# An antibody interface with STARD5

The target was bovine StAR-related lipid transfer protein 5 (STARD5), a member of the START family of lipid-binding proteins. The site comprised its amino terminus, the helix that follows it and neighbouring stretches of strand and loop. All structures and effects on binding reported here were computational predictions, and none was measured in an experiment.

Target sequence: MDLATAAQVSEAVAEKMLQYRRDKSGWKICREGNGVSVSWRPSVEFPGNLYKGEGIVNGTPEQVWDCVKPLAGTLRAQWDENVNSFEIIESLTDTLLFSRTTTPSAVMKLISPRDFVDLILVRTYEDGTISSNAANVEHPSCPPNPAYVRGFNHPCGCFCEPLPGEPNKTSLVTFFQTDLSGYLPQSVVDSFFPRSMAGFYANLEKAVKKFFG

Starting antibody Fv: VH: QVQLQESGPGLVRPSQTLSLTCTVSGYSISSGYSWSWVRQPPGRGLEWIGYIYYSGSTTYNPSLKSRVTMLRDTSKNQFSLRLSSVTAADTAVYYCARLEVTMRGTVYFDYWGQGSLVTVSS VL: DIQMTQSPSSLSASVGDRVTITCRASQDISSYLNWYQQKPGKAPKLLIYRASSLQSGVPSRFSGSGSGTDFTFTISSLQPEDIATYYCQQSYSTPYTFGQGTKVEIK

Co-folded model of the target and the binder:
Amino acid sequence: MDLATAAQVSEAVAEKMLQYRRDKSGWKICREGNGVSVSWRPSVEFPGNLYKGEGIVNGTPEQVWDCVKPLAGTLRAQWDENVNSFEIIESLTDTLLFSRTTTPSAVMKLISPRDFVDLILVRTYEDGTISSNAANVEHPSCPPNPAYVRGFNHPCGCFCEPLPGEPNKTSLVTFFQTDLSGYLPQSVVDSFFPRSMAGFYANLEKAVKKFFG
Amino acid sequence: QVQLQESGPGLVRPSQTLSLTCTVSGYSISSGYSWSWVRQPPGRGLEWIGYIYYSGSTTYNPSLKSRVTMLRDTSKNQFSLRLSSVTAADTAVYYCARLEVTMRGTVYFDYWGQGSLVTVSS
Amino acid sequence: DIQMTQSPSSLSASVGDRVTITCRASQDISSYLNWYQQKPGKAPKLLIYRASSLQSGVPSRFSGSGSGTDFTFTISSLQPEDIATYYCQQSYSTPYTFGQGTKVEIK
């Protein structure tokens, strides 16, 4: 996929992500605590849920971004329990790339390892917010691998936002709508994502202190 | 209902500039999609010329890019093709078409104009 | 540029026959391939997108399959109204390119 095609696909994804970030209605809280809130609504992309995580992280926006960015030099795989590996398959620009992410088994091996092939766009905004915007694509260098169940990310990513007057704190808003594929009980899927999202914020807080504190 | 209609001269002399306009109804060309030109020489296959993105950026077929300019007039909901230094090889039916781009990487031409034959002849 | 090669260039078949058209890409394009129908004097019409997905309003006798470099378009039971030229088109990378076309006629 060339730059022109990927730019259009990724801009469509980024505009959808902005729509989710701006829409304040229709969300149902499913987990709340320790300064983190996880909410959901039905996805329009697939028969599953769109999840939103919201939390304040103790760190500068730059420090938090270095821990979560889906780019070269990210710290993400060093601390995120749900990321076994993150591989850049092809970079079209510094902020537009193809990646393959692998996940470990989860829920007492009920969820076997998955891999995900995504097109990723990073945007910056006038207020200093940085967003990641990702969705599933096919890539000739990443055919299905029998060691993994191929998952499918519908538009997902995060908004890493400065807090006015608080340079050492960051608002991080995350969106996930992931088809794990395969034969999984819906109750297992529905409990997994909120728990994992809450765990992500707790682990991110520790990671920021570890790498920058 | 989205509709596209080509307009412009049907005869252009060699070395001059071919100019065509596509008038779009049922959708604002500044609100989404890419707006494309595709041509078909008589009895031959289809050749993509280029598109203009709804934000105004353009992408052209490298084989033609030195001679192609695409513009839009959002107040009239129109986009245009200019092809300079034409020869007989540029004789074709010219279609305007909407390029759908989905978040899953799917790209296709979903709405087409009726086509306008442009003959390059002295 | 990615070249798209269709086969055959033309065919004749009887009403009710199964018709198969192939398309080969000069490089791996995953499943990013579309099929169009063009009747004489008309603009092309999208039938199949992303190798195998049927566009809304298209009869189920049309189907597509394949990935990588080799793709197949099938009409399961040819009807008189299916007389047209059929084009494959890759949408993997610009410039977007079309096959040379396959003309389908009734015997």

Residues are numbered sequentially along each chain, not by an antibody scheme, and those without a heavy-chain or light-chain label belong to the target.

In the starting model, the heavy chain lay along the helix from Gln8 to Lys16, with its CDR-H3 loop reaching across to Phe152 and Pro155. The light chain held Met1, Asp2 and Thr5, together with the loop bearing Glu138 and Pro140. Each variant was made from, and compared with, the current lead, the best design up to that point.

## CDR-H3 and the neighbouring light-chain loops

The first variant combined heavy-chain M103L and T106V, and the calculation rated it about level with the starting design. Leucine at heavy-chain position 103 rested against Ala12, Val13, Lys16 and Pro155, just as methionine had, suggesting that this largely nonpolar patch accepted either side chain. Heavy-chain position 106 made no lasting contact as threonine or valine. Although a salt bridge appeared between light-chain Arg50 and Glu138, the variant was not retained.

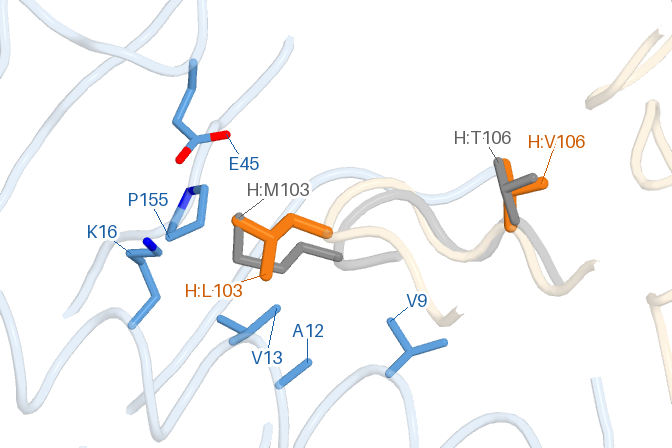
Heavy-chain M103L and T106V are shown with Ala12, Val13, Lys16 and Pro155, with old side chains in gray, new ones in orange and target residues in blue. Dashes in these pictures mark polar contacts in a single prediction; the description keeps to bonds found in a majority of the models.

Pairing heavy-chain M103L with light-chain R50Y also left the calculation indifferent. The leucine again reproduced the contacts of methionine. In CDR-L2, the new tyrosine leaned on Glu138, where the arginine had made no persistent contact, but this extra packing brought no evident advantage. The starting design remained the current lead.

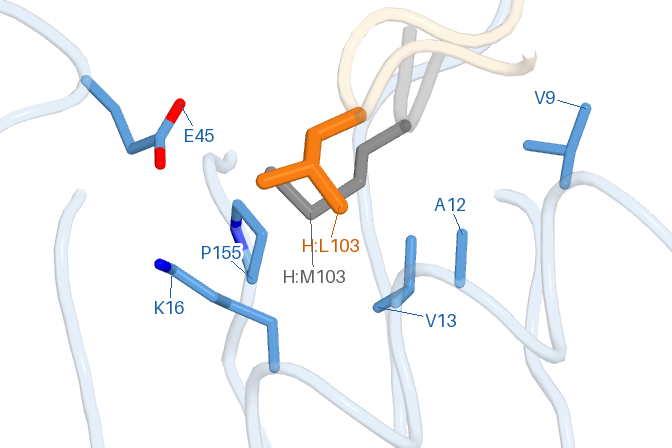
Heavy-chain M103L is shown beside Val9, Ala12, Val13, Lys16 and Pro155.

Heavy-chain T102P, M103L and R104Y, introduced together, were favored by the calculation. The proline gave up threonine's faint contact with Val9, and the leucine occupied its usual patch. The main structural change lay at heavy-chain position 104. Arginine had packed only against Phe152, whereas tyrosine contacted Ala135, Asn136, Phe152, His154 and Pro155 and formed a hydrogen bond to His154.

A flat ring with a polar tip is well suited to such a mixture of aromatic and polar groups. The tyrosine was therefore the likeliest source of the gain, although it was not tested alone. All three mutations were carried forward.

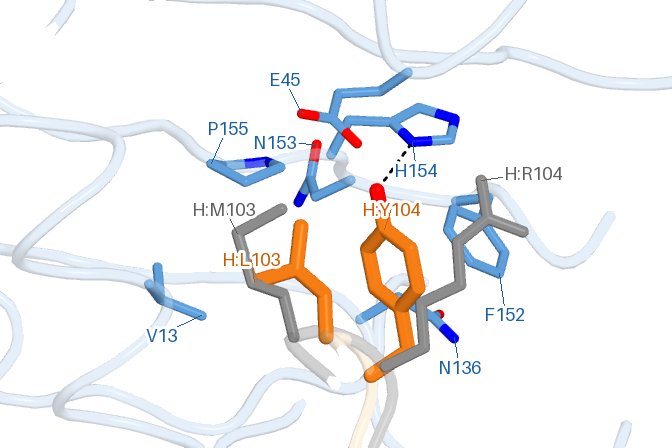
Heavy-chain M103L and R104Y are shown with Val13, Asn136, Phe152, His154 and Pro155.

The next variant carried light-chain S30Y and T94N, a combination that the calculation strongly disfavored. In the current lead, light-chain Ser30 lay against Glu138, while light-chain Thr94 held Asp2 through packing and through backbone and side-chain hydrogen bonds. The variant could not be placed reliably on the target, so its contacts were unknown. Crowding by the larger tyrosine or disruption around Asp2 may have been responsible, and neither mutation was kept.

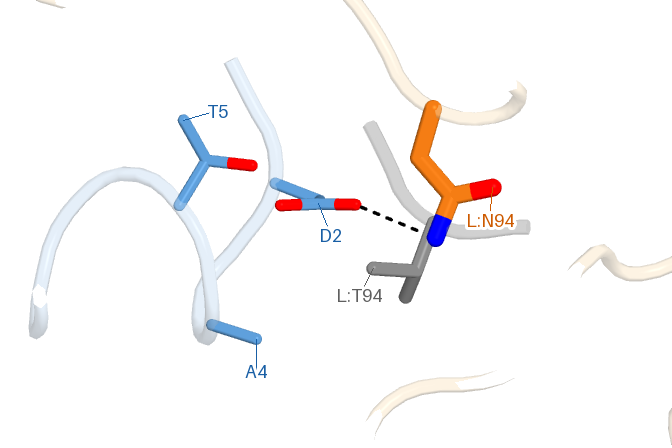
Light-chain T94N is shown with Asp2, Ala4 and Thr5.

Heavy-chain V101Q and G105I, both in CDR-H3, were disfavored as a pair. The valine had packed against Gln8 and Val9, but the longer, polar glutamine met Ala12 instead. The glycine had skimmed Met1, Val9, Asn136 and Val137, whereas isoleucine lay against Phe152. Meanwhile, heavy-chain Leu103 lost Ala12, Val13 and Lys16, and heavy-chain Tyr104 picked up Val13 and Lys16. This exchange suggested that the added bulk had displaced the loop along the helix. The current lead was unchanged.

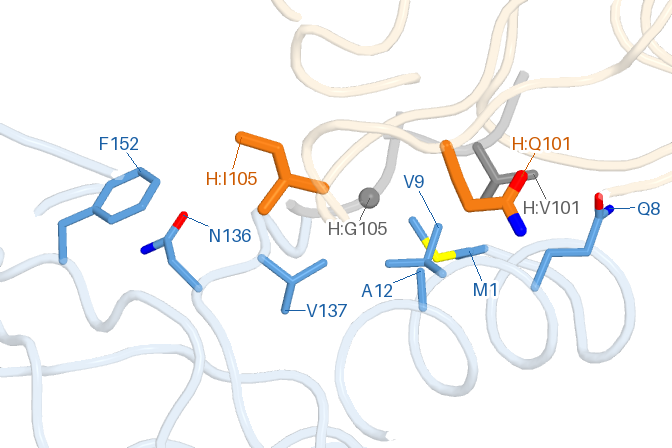
Heavy-chain V101Q and G105I are shown among Gln8, Val9, Ala12, Asn136 and Phe152.

## CDR-L3 and the flanks of the amino-terminal helix

When heavy-chain P102K was combined with light-chain Y92W, the calculation favored the result. The lysine only grazed Val9. In CDR-L3, tryptophan preserved tyrosine's packing against Met1 and Pro140, extended it to Phe98 and His139, and made a backbone-to-backbone hydrogen bond with Met1.

The heavy-chain contacts also shifted. Heavy-chain Tyr51 and Tyr53 gained packing against Ala4, and the former bonded to Asp2, while hydrogen bonds from heavy-chain Ser34 to Gln8 and from light-chain Ser93 to Asp2 disappeared. The broader ring may have helped, but its effect could not be separated from that of the lysine. This variant became the current lead.

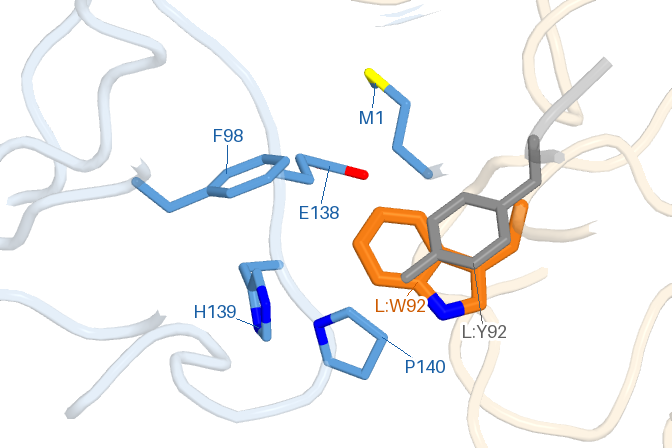
Light-chain Y92W is shown with Met1, Phe98, His139 and Pro140.

Heavy-chain K102T with light-chain S31N and W92Y was disfavored by the calculation. Light-chain Ser31 had hydrogen-bonded to Glu138 through both backbone and side chain, whereas asparagine merely rested against it. The tyrosine did not reach Phe98 or His139, and threonine, like lysine, only brushed Val9. Heavy-chain packing against Ala4 was lost, although light-chain Thr94 recovered its hydrogen bonds to Asp2. Poorer pairing with Glu138 was one plausible cost, and the variant was set aside.

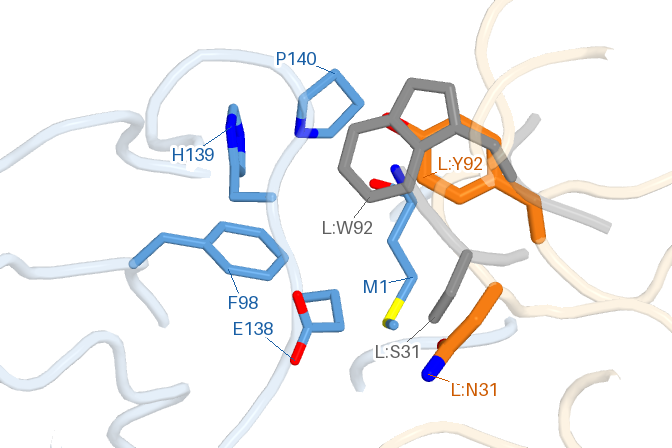
Light-chain W92Y and S31N are shown near Met1, Phe98, Glu138, His139 and Pro140.

A broader variant joined heavy-chain L103I, Y104F and G105S to light-chain W92I and T94N. It was heavily disfavored, and no dependable model of the complex emerged. The mutations removed the hydroxyl available to His154 and the ring covering Met1 and Pro140, changed the branching against Ala12 and Val13, and altered the residue beside Asp2. They also added a side chain where glycine had passed close to the target. Light-chain T94N had now appeared in two variants with this outcome, which made it suspect without establishing its role. None of the mutations was adopted.

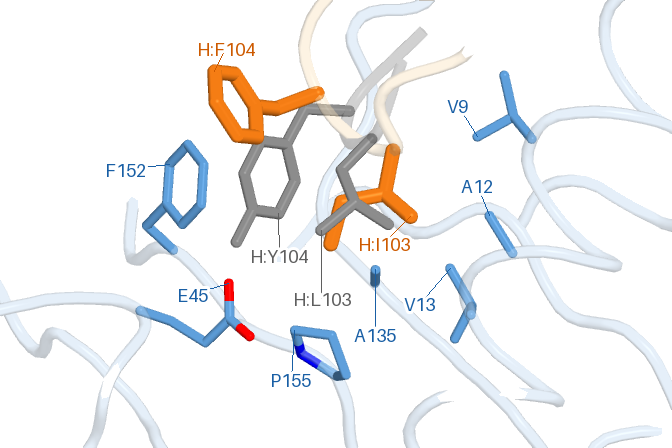
Heavy-chain L103I and Y104F are shown with Ala12, Val13, Ala135, Phe152 and Pro155.

Heavy-chain Y33L, Y53D and Y104F, together with light-chain S30T, gave a variant that the calculation disfavored. Phenylalanine still packed against Asn136, Phe152 and His154, but it lost Ala135 and Pro155 and, lacking a hydroxyl, the hydrogen bond to His154. Heavy-chain Tyr53 had covered Ala4 and Gln8, whereas aspartate scarcely reached Gln8. Heavy-chain position 33 remained marginal. The threonine added contacts with His139 and Pro140, apparently too little to offset the losses, so the current lead stood.

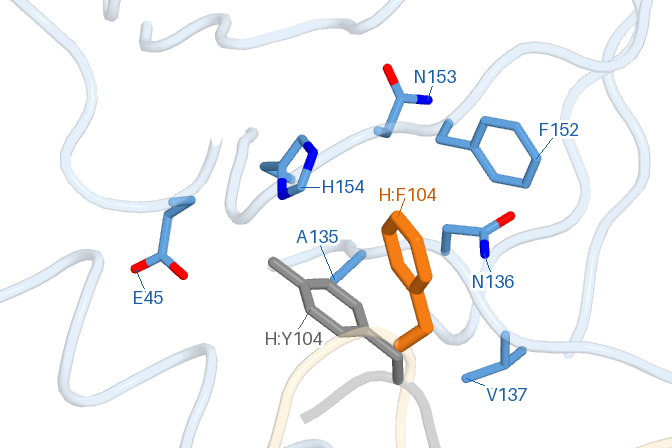
Heavy-chain Y104F is shown with Ala135, Asn136, Phe152 and His154.

## CDR-H2 and the acidic side of the helix

The combination of heavy-chain S55R and K102T with light-chain Q55E was disfavored. The serine had made no stable contact, while arginine formed a salt bridge with Glu15 but also approached the positively charged Arg123. The threonine stayed at the edge of Val9, and light-chain position 55 remained out of contact. Heavy-chain contacts moved from Asp2 and Ala4 back toward Gln8. A new salt bridge was thus insufficient in this setting, though the contacts did not clearly explain the decline. The variant was not kept.

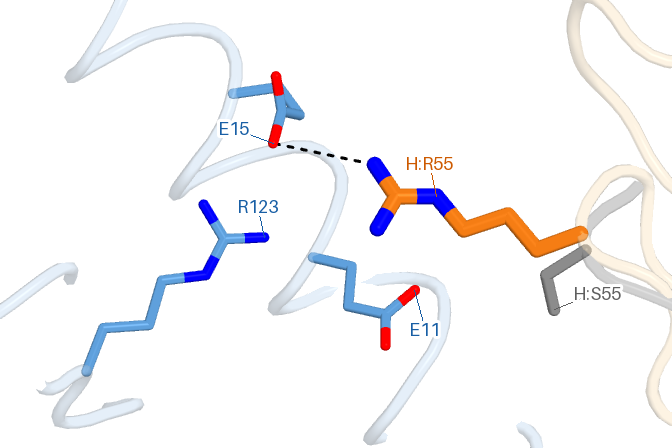
Heavy-chain S55R is shown with Glu11, Glu15 and Arg123, with the old binder laid onto the new pose.

The following variant repeated heavy-chain S55R and K102T and light-chain Q55E, and added heavy-chain Y54H and E100Q. This set was favored by the calculation. Heavy-chain Tyr54 had hydrogen-bonded to Glu11, but histidine made no sustained contact. Heavy-chain Arg55 now packed against Glu11 and formed salt bridges with both Glu11 and Glu15, despite remaining near Arg123. The threonine lightly touched Val9 and Ala12, and heavy-chain Ser34 and Tyr51 again bonded to Gln8 as the Ala4 contacts were lost.

Only heavy-chain Y54H and E100Q distinguished this variant from the preceding one. Removing the tyrosine may have freed Glu11 for the arginine. Heavy-chain position 100, like light-chain position 55, had no steady contact before or after, but an indirect effect of neutralizing it could not be excluded. All five mutations passed into the current lead.

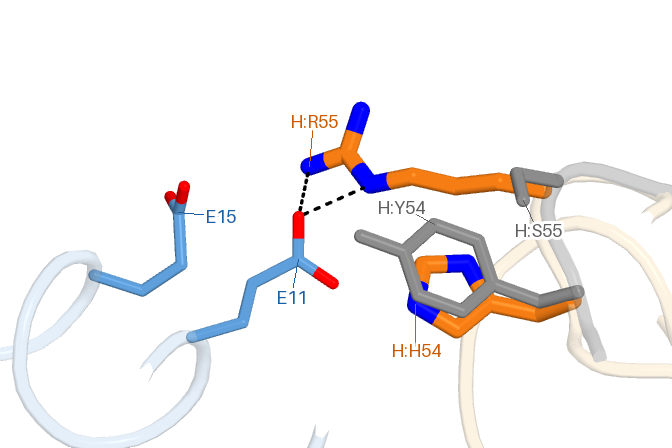
Heavy-chain S55R and Y54H are shown with Glu11 and Glu15, with the old binder laid onto the new pose.

## The surface around Met1 and Pro140

Light-chain W92Y, made alone, was neither favored nor disfavored. Tyrosine lost tryptophan's contact with His139 but still covered Met1 and Pro140, and it hydrogen-bonded to the Met1 backbone. Light-chain Tyr32 also came to rest against Met1. Either aromatic residue appeared adequate in this background, which cautioned against crediting the earlier gain to tryptophan alone. The current lead retained its tryptophan.

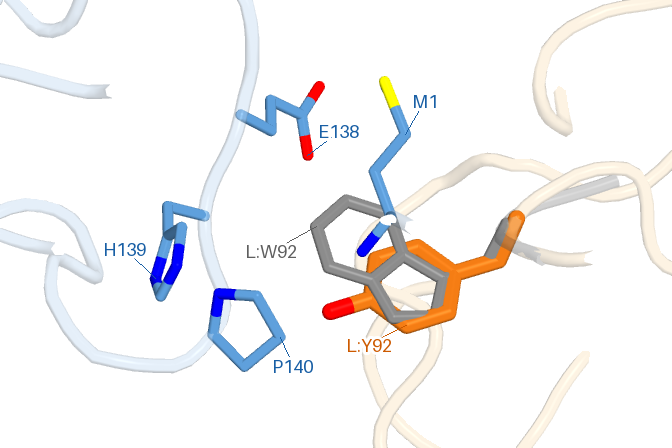
Light-chain W92Y is shown with Met1, Glu138, His139 and Pro140.

With heavy-chain H54Y and T102V added to light-chain W92Y, the calculation disfavored the variant. The light-chain tyrosine made the same contacts as it had alone, which pointed to the heavy-chain pair. The restored heavy-chain Tyr54 packed against and hydrogen-bonded to Glu11, while heavy-chain Arg55 lost its salt bridge to Glu15, consistent with interference between these neighbours. The valine could also have contributed, since it lacked threonine's light contacts with the helix and heavy-chain Leu103 lost Ala12. These mutations were discarded.

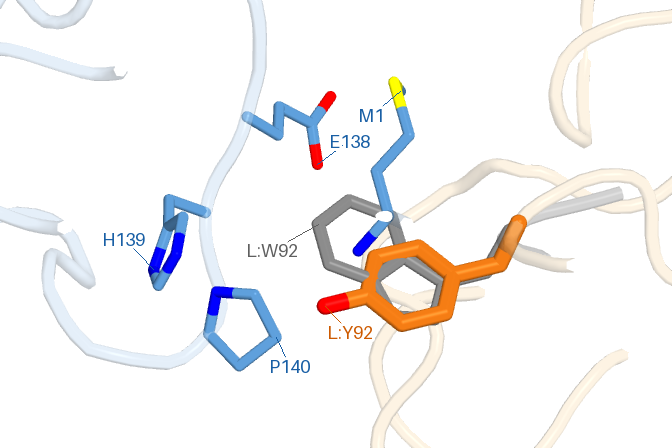
Light-chain W92Y, one of this variant's mutations, is shown beside Met1, Glu138, His139 and Pro140.

The single mutation light-chain W92K was strongly disfavored by the calculation. Tryptophan had packed against Met1, His139 and Pro140, whereas lysine made only glancing contact with Met1, Asp2 and Pro140. Nearby, light-chain Ser93 lost its hydrogen bond to Asp2 and light-chain Thr94 its packing there, and the distant salt bridge from heavy-chain Arg55 to Glu15 also disappeared. New contacts from light-chain Ser30 and heavy-chain Val101 did not compensate. A flexible, charged side chain seemed unable to replace a ring on this mostly nonpolar surface, and the current lead was kept.

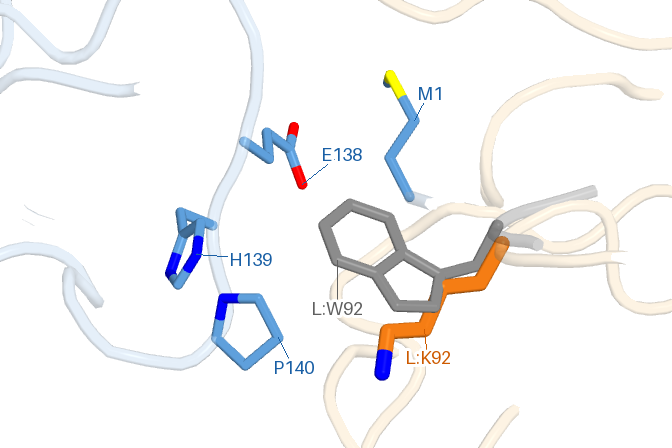
Light-chain W92K is shown with Met1, Glu138, His139 and Pro140.

## The interface as a whole

The best design overall carried heavy-chain Y54H, S55R, E100Q, M103L and R104Y with light-chain Q55E and Y92W, while heavy-chain position 102 had returned to threonine. The calculation strongly favored it over the starting design, and its interface was predicted with confidence.

Final sequence: VH: QVQLQESGPGLVRPSQTLSLTCTVSGYSISSGYSWSWVRQPPGRGLEWIGYIYHRGSTTYNPSLKSRVTMLRDTSKNQFSLRLSSVTAADTAVYYCARLQVTLYGTVYFDYWGQGSLVTVSS VL: DIQMTQSPSSLSASVGDRVTITCRASQDISSYLNWYQQKPGKAPKLLIYRASSLESGVPSRFSGSGSGTDFTFTISSLQPEDIATYYCQQSWSTPYTFGQGTKVEIK

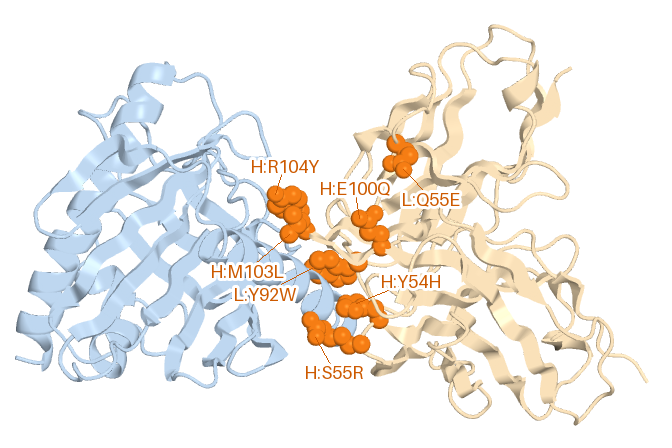
The whole final complex is shown with the target in pale blue, the binder in pale orange and side chains that differ from the start as orange spheres.

The predictions favored aromatic residues at two sites: tyrosine at heavy-chain position 104, packing around Phe152 and bonding to His154, and tryptophan or tyrosine at light-chain position 92, covering Met1 and Pro140. Leucine or methionine served at heavy-chain position 103, against Ala12 and Val13. Arginine at heavy-chain position 55 complemented Glu11 and Glu15, but was favored only alongside heavy-chain His54 and Gln100. The preferred model also retained hydroxyl-bearing partners for the polar residues, with light-chain Ser31 and Tyr32 at Glu138, light-chain Ser93 and Thr94 at Asp2, and heavy-chain Ser34, Tyr51 and Tyr53 at Gln8.

The clearest substitution to avoid, according to the predictions, was lysine at light-chain position 92. Combined mutations argued more tentatively against enlarging heavy-chain Val101 or Gly105, replacing heavy-chain Tyr53 or Tyr104, keeping heavy-chain Tyr54 beside the arginine, and placing asparagine at light-chain position 31 or 94.